Interviewer: The target is a DUF1667 domain-containing protein from Bacillota, possibly just one domain of it: MRELTCIRCPMGCVMSIEEKDGQFIVTGNTCPRGREYAVSEMTNPVRTFSVAVRVKGGDRGAVAVRVDGAVNKKYILPVADFARHMTLTAPVKEGQIIAENVLGSGANLIATAAVNGVER

The starting nanobody, numbered sequentially along its chain, is: QVQLVESGGGLVQAGGSLRLSCTASGYTFSFLLMAWYRQAPGKERELVAAIYEDGSTMYADSVKGRFTISRDNTKNTVSLQMDSLKPEDTAVYYCNAYGRRSSGYGYEQFWGQGTQVTVSS

Here is the predicted structure of the unmutated complex.
């Protein structure tokens, strides 16, 4: 069971939603739009997030990267795991695309800061 | 230049098994990740299974315990053993891989053309 606050009207209803046997059970909504919002959150919940990636040959050993758009939250752990397996080679530019359409999420993984190279 | 070629698709009865294989050519290093995606008519393409160079794996919940992904890093080959197949597994299956860009600026991905898997009831 999960709690959500509806954003579809000024009432701000606190709802409970759970999935049973492939169906969604929503309580606490005052109007049909609250149910629609709760079901959408359970079926296509989207998030933005960032993770750290190792950098070789730079003035820092890691850089934070982020998705450049909202992605289904099911991608958070897989993308974090993907980032854990990556190693970038300096230099890294801020905003640099590290992986396009990461794991089929619909978003790119981009660097949030620069990492300068060091001498060979 | 880099090509991914799938094989092993076909028609199978529910409860049956198939083994998909994908071999990369035109890439001389090991891929960071090799994966299988699938797309059923009217649905979005979804990740089925992935395997990293170090052998660690990811599976979609819907296939966990029924599908097994494996890879041969020396041949850049990835395989998907699909057991206990269900009609819901009917889709085009695509091979996918992530490799370092030649410039060293991160990773790019490559896709195969897809192979049809049809599971009849």
């Amino acid at each position: 069971m999960r709690e959500l606050t509806c954003i579809r009207c000024p009432m701000g209803c606190v709802m409970s939603i759970e999935e049973k046997d492939g169906q969604f059970i929503v309580t606490g909504n005052t109007c049909p739009r609250g149910r629609e919002y709760a079901v959408s959150e359970m079926t296509n919940p989207v998030r933005t997030f960032s993770v750290a990636v190792r950098v070789k040959g730079g003035d820092r050993g890691a850089v934070a990267v982020r998705v450049d758009g909202a992605v289904n939250k099911k991608y958070i752990l897989p993308v974090a795991d993907f980032a854990r397996h990556m190693t970038l080679t300096a230099p890294v530019k801020e905003g640099q695309i590290i992986a396009e359409n990461v794991l089929g999420s619909g978003a790119n993984l981009i660097a949030t800061a620069a990492v300068n190279g060091v001498e060979r | 230049q880099v090509q991914l070629v799938e094989s092993g698709g076909g028609l199978v009865q529910a409860g049956g098994s198939l083994r998909l294989s994908c071999t990369a050519s035109g890439y001389t290093f090991s891929f960071l990740l090799m994966a299988w995606y699938r797309q059923a008519p009217g649905k979005e393409r979804e990740l089925v299974a992935a395997i990293y160079e170090d052998g660690s794996t990811m599976y979609a919940d819907s296939v966990k315990g029924r599908f097994t992904i494996s890879r041969d890093n020396t041949k850049n080959t990835v395989s998907l053993q699909m057991d206990s197949l269900k009609p819901e597994d009917t889709a085009v299956y695509y091979c996918n891989a992530y490799g370092r860009r030649s410039s060293g600026y991160g990773y790019e991905q490559f896709w195969g053309q897809g192979t049809q898997v049809t599971v009849s009831s």

Designer: All structures and binding changes here are computational predictions, not observations.

Interviewer: The first trial changes the binder's Tyr98 to Arg, in CDR3. Tyr98 rests on the target's Phe82 and hydrogen-bonds to the backbone of Asn101 and Leu103. What happens?

Designer: Predicted binding is far weaker, and the variant cannot be placed reliably. A charged side chain probably suits this greasy patch poorly. The starting sequence remains the working design.

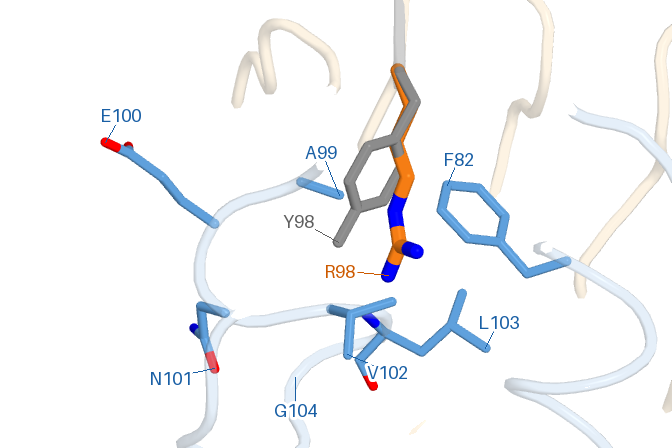
Tyr98 to Arg, overlaid on the earlier pose near Phe82, Asn101 and Leu103, with the old side chain gray, the new orange and target residues blue. These views use one predicted model apiece and draw its polar contacts as dashes; some don't hold up in repeat predictions, and the text doesn't count them.

Interviewer: What about Gly106 to Arg with Tyr107 to Lys, in CDR3? Gly106 grazes the target's Leu88 and Ile98. Tyr107 lies against Met86, bonds to Thr87's backbone and pairs backbones with Ile98.

Designer: Predicted affinity decreases sharply, so both are dropped. No dependable pose emerges. Either charge could be unwelcome among these hydrophobic residues.

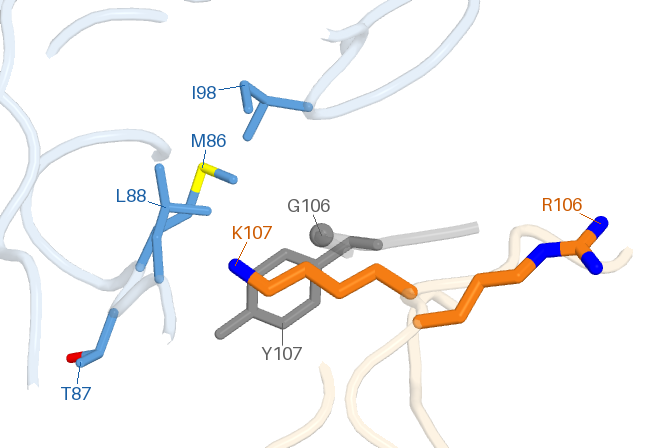
Gly106 to Arg and Tyr107 to Lys, overlaid on the earlier pose near Met86, Thr87, Leu88 and Ile98.

Interviewer: Next is Tyr52 to Ile, in CDR2. The tyrosine covers the target's helical Asp81, Phe82 and His85, and bonds to Phe82's backbone.

Designer: Predicted binding is about the same, and Tyr52 stays. Isoleucine touches only Asp81 and His85, but new contacts from the binder's Leu33 to Leu103 and its Met58 to Asp81 may compensate.

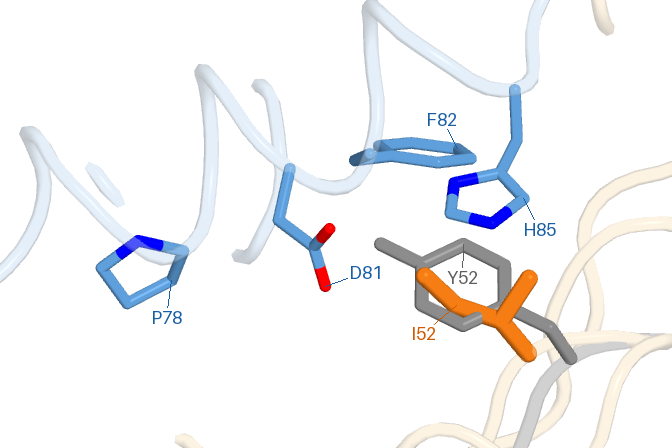
Tyr52 to Ile beside Asp81, Phe82 and His85.

Interviewer: And Leu32 to Val with Tyr107 to Leu? Leu32, in CDR1, sits against the target's Phe82 and His85, while Tyr107 engages Met86, Thr87 and Ile98.

Designer: The pair is predicted to destabilize the complex and is discarded. Valine seems too short to reach the target. Leu107 adds Phe82 but lacks the Thr87 bond, and the binder's Asp54 loses its bond to His85. Either substitution could be responsible.

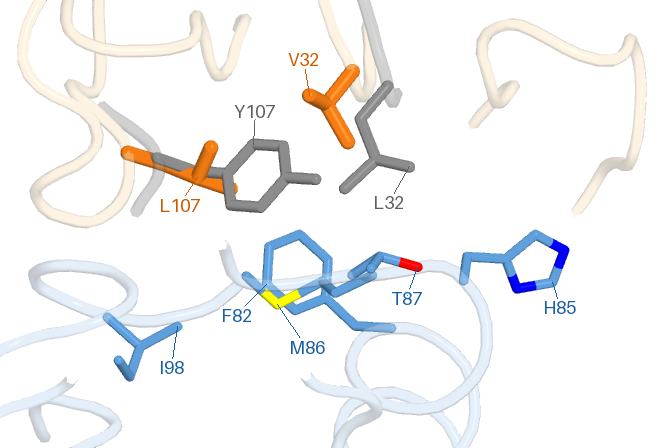
Leu32 to Val and Tyr107 to Leu near Phe82, His85, Met86 and Thr87.

Interviewer: How about Asp54 to His, in CDR2, with Tyr107 to Phe? These residues hydrogen-bond to the target's His85 and Thr87 backbone, respectively.

Designer: Predicted affinity decreases, so neither is kept. His54 makes no lasting contact, and the binder's Leu32 slips off His85. Phe107 retains Met86 and Ile98 but has no hydroxyl for Thr87. Either missing bond might matter.

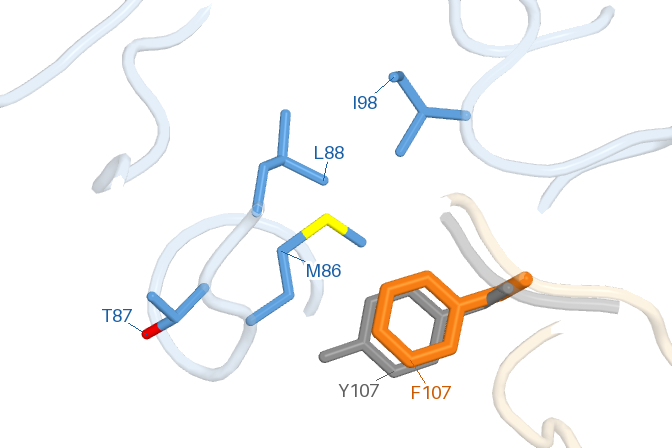
Tyr107 to Phe near Met86, Thr87 and Ile98.

Interviewer: Now take Tyr98 to Trp with Arg100 to Lys, in CDR3. Tyr98 contacts the target's Phe82, Asn101 and Leu103, and Arg100 bonds to Thr87's backbone.

Designer: Predicted binding is stronger, and this becomes the working design. Tryptophan gives up the tyrosine's hydrogen bonds but spreads over Phe82, Ala99 and Val102. Lysine keeps the Thr87 bond and adds one to Thr89. Broader hydrophobic burial is a plausible reason, though the substitutions aren't separated.

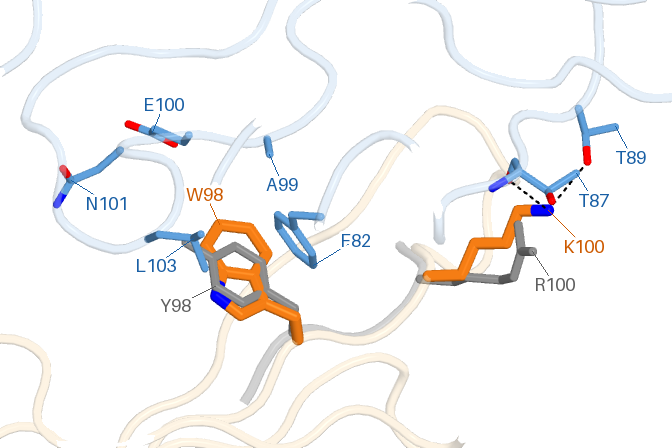
Tyr98 to Trp and Arg100 to Lys near Phe82, Thr87, Thr89 and Ala99.

Interviewer: What of Tyr105 to Ser? This CDR3 tyrosine leans on the target's Gln96.

Designer: The substitution is predicted to stabilize the complex and is carried forward. Serine bonds to Thr89's backbone, and its own backbone bonds to Gln96. The binder's Ser56 bonds to His85 and its Tyr107 gains Leu88, although Lys100 releases Thr89. The loop may sit better without the ring.

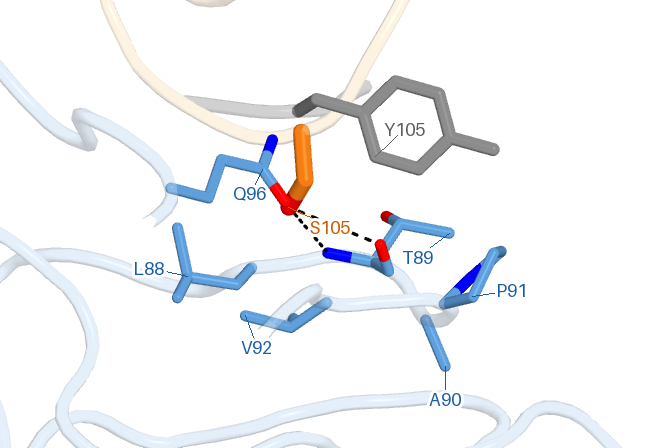
Tyr105 to Ser near Thr89 and Gln96.

Interviewer: The next trial combines Trp98 to Arg with Ser105 to Tyr. Trp98 covers the target's Phe82, Ala99 and Val102, and Ser105 bonds to Thr89 and Gln96.

Designer: Predicted affinity decreases steeply, with no trustworthy pose, and the working design stands. Arginine is the likelier cause, since it was very damaging alone, whereas earlier designs accommodated Tyr105.

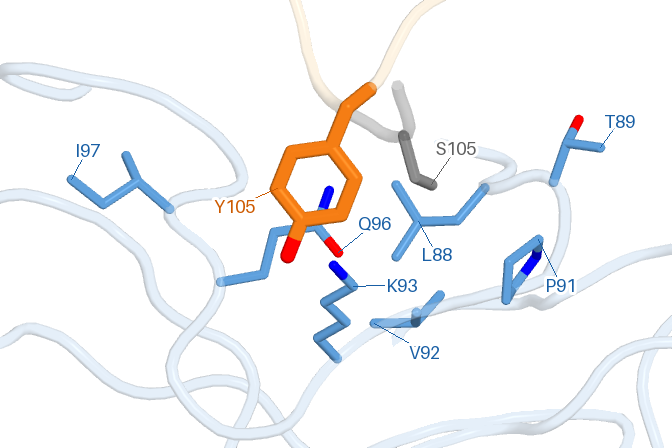
Ser105 to Tyr, overlaid on the earlier pose near Thr89 and Gln96.

Interviewer: And Met58 to Tyr with Lys100 to Arg? Met58, in CDR2, touches the target's Pro78, and Lys100 bonds to Thr87's backbone.

Designer: Predicted affinity hardly moves, so neither is adopted. Tyrosine still meets Pro78, and arginine both bonds to and leans on Thr87, so each seems to fill its predecessor's role. The binder's Tyr52 loses a bond it had formed to Asp81.

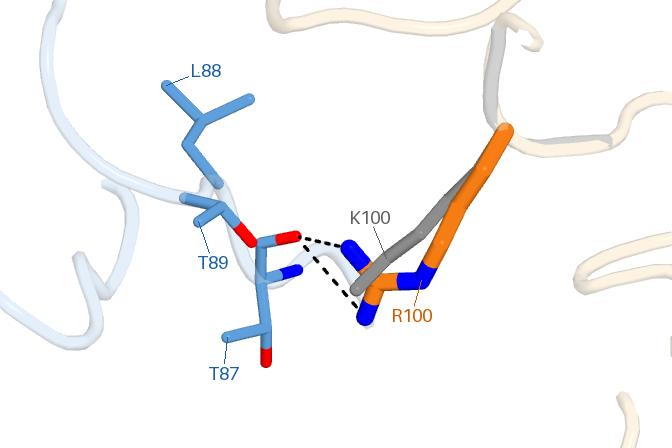
Lys100 to Arg near Thr87, Leu88 and Thr89.

Interviewer: What does Glu53 to Ser do? This CDR2 glutamate has no persistent target contact.

Designer: Predicted binding is essentially unchanged, and Glu53 stays. Serine makes no lasting contact either, suggesting the position lies outside the interface.

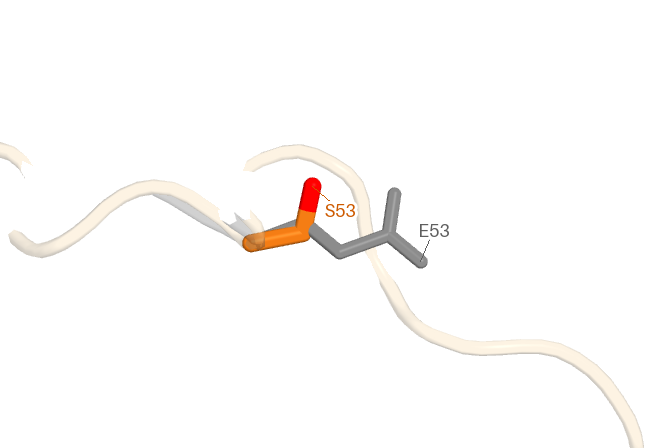
Glu53 to Ser, with no target residue close enough to draw.

Interviewer: Consider Tyr107 to Val. The tyrosine now lies against the target's Met86 and Leu88, with its bonds to Thr87 and Ile98 intact.

Designer: Predicted binding is weaker, so tyrosine remains. Valine touches Phe82, Met86 and Ala99 and still pairs with Ile98, but loses Leu88 and Thr87. The binder's Lys100 also releases Thr87, and its Tyr52 loses the Asp81 bond. Tyrosine's reach and hydroxyl probably matter, since every replacement that could be placed lacks the Thr87 bond.

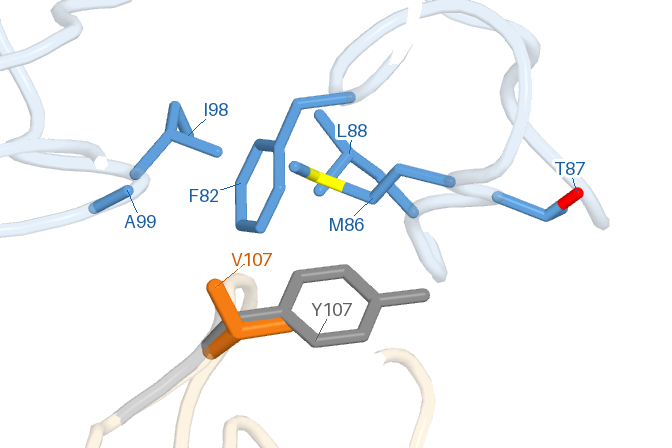
Tyr107 to Val near Phe82, Met86, Thr87, Leu88 and Ala99.

Interviewer: What about Tyr52 to His with Asp54 to Arg? Tyr52 bonds to and covers the target's Asp81 and Phe82 and touches His85, Asp54's bonding partner.

Designer: Together they are predicted to destabilize the complex, and both are dropped. Histidine keeps the Asp81 bond and touches Phe82 and His85, but loses the Phe82 backbone bond. Arg54 finds no steady partner, and the binder's Ser56 also releases His85. Losing those His85 bonds may be the cost, though neither substitution is isolated.

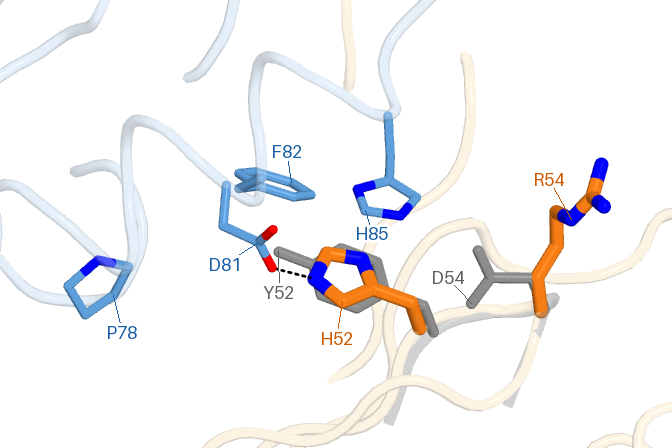
Tyr52 to His and Asp54 to Arg near Asp81, Phe82 and His85.

Interviewer: And Leu32 to Ala? The leucine now nestles against the target's Phe82, His85 and Met86.

Designer: Predicted binding is much weaker, so leucine stays. Alanine only brushes Phe82. In CDR3, Trp98 gains Leu103 and Ser105 gains a side-chain bond to Gln96, but Lys100, Arg101 and Ser105 lose bonds to the target's backbone. Leucine apparently fills a space that also helps seat that loop.

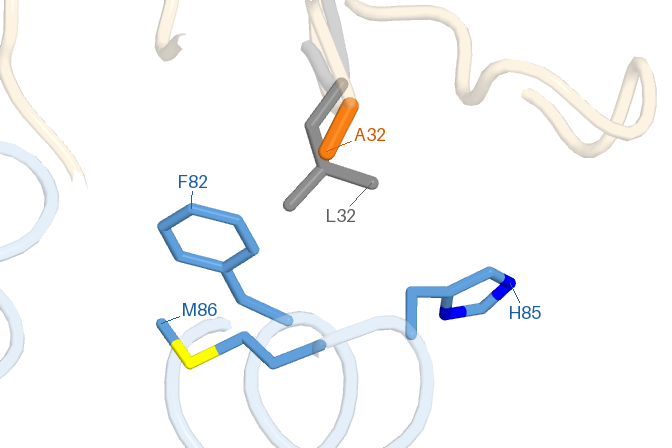
Leu32 to Ala beside Phe82, His85 and Met86.

Interviewer: Then Leu32 to Tyr with Met58 to Trp? Leu32 has those same target partners, and Met58 touches Pro78.

Designer: Predicted affinity decreases, and the pair is set aside. Tyr32 keeps leucine's contacts and adds bonds to the backbone of Phe82 and Met86, while Trp58 still meets Pro78. However, the binder's Asp54 loses His85, its Tyr107 loses Leu88, and its Tyr52 shifts its Asp81 bond to the backbone. Either larger ring may displace neighbors.

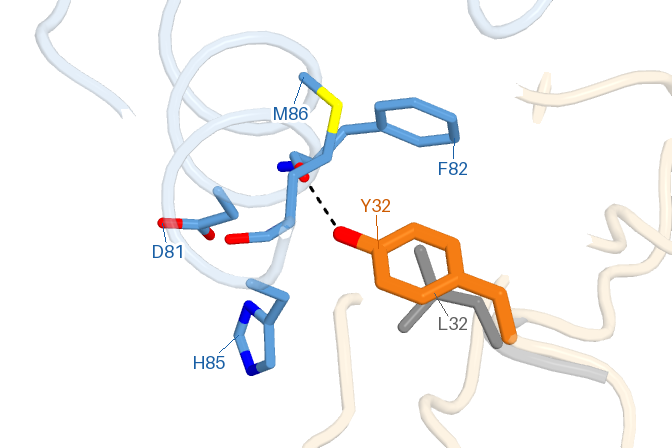
Leu32 to Tyr beside Phe82, His85 and Met86.

Interviewer: How does Ser105 to Arg fare? Serine bonds to the target's Thr89 backbone and, through its own backbone, to Gln96.

Designer: Predicted binding stays level, and serine is retained. Arginine keeps the Gln96 bond and lies along Pro91 and Gln96. The binder's Gly104 now pairs backbones with Thr89, while its Tyr107 loses Leu88. So small size isn't essential here, and the shared Gln96 bond may matter more.

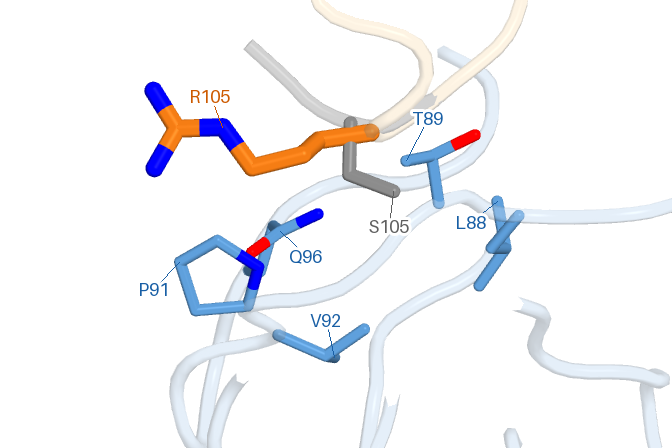
Ser105 to Arg near Thr89, Pro91 and Gln96.

Interviewer: And Met58 to Tyr with Ser103 to Asn? Met58 touches the target's Pro78, while Ser103, in CDR3, has no regular contact.

Designer: Predicted affinity increases, and both join the working design. Tyr58 stays on Pro78, and Asn103 just grazes Thr89. The binder's Lys100 and Gly104 gain bonds to Thr89, while Ser105 loses its own. Tyr52's Asp81 bond and Tyr107's Leu88 contact also disappear. These trades don't clearly explain the gain, and neither substitution appears alone.

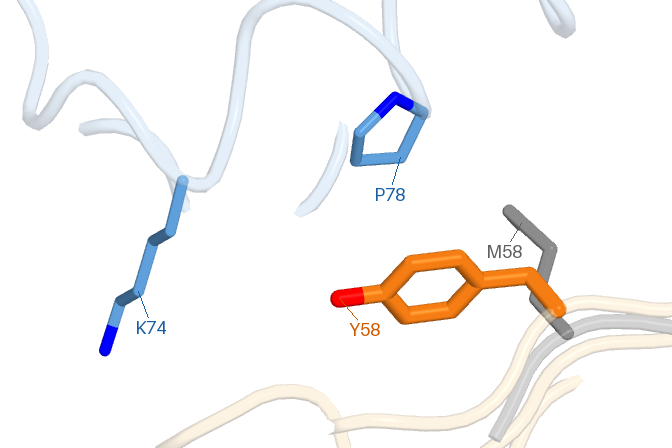
Met58 to Tyr near Lys74 and Pro78.

Interviewer: Which design is best overall?

Designer: That one, with far stronger predicted binding than the start and a confidently modelled interface. It carries Met58 to Tyr, Tyr98 to Trp, Arg100 to Lys, Ser103 to Asn and Tyr105 to Ser: QVQLVESGGGLVQAGGSLRLSCTASGYTFSFLLMAWYRQAPGKERELVAAIYEDGSTYYADSVKGRFTISRDNTKNTVSLQMDSLKPEDTAVYYCNAWGKRSNGSGYEQFWGQGTQVTVSS

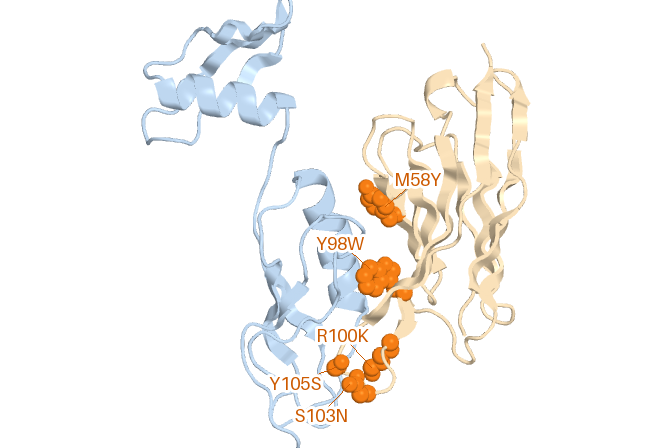
The final complex, with the target pale blue, the binder pale orange and side chains that differ from the start as orange spheres.

Interviewer: What does this target want from a binder?

Designer: The predictions favor hydrophobic cover around the target's Phe82, with leucine at binder position 32 and a large aromatic at 98, supported by Leu33 and by framework Tyr37 against Leu103. Around that core they favor hydrogen bonds: Asp54 and Ser56 to the target's His85, lysine or arginine at 100 to Thr87, and the CDR3 backbone to Thr89, Gln96 and Ile98. Binder position 107 does best with tyrosine, which combines packing with a bond to Thr87.

There is more freedom at binder positions 52, 53, 58 and 105, although serine beats tyrosine at 105. The predictions argue against arginine at 98, shrinking Leu32 and replacing Tyr107, and, on evidence from paired substitutions only, against replacing Asp54 or putting a bulky ring at 32.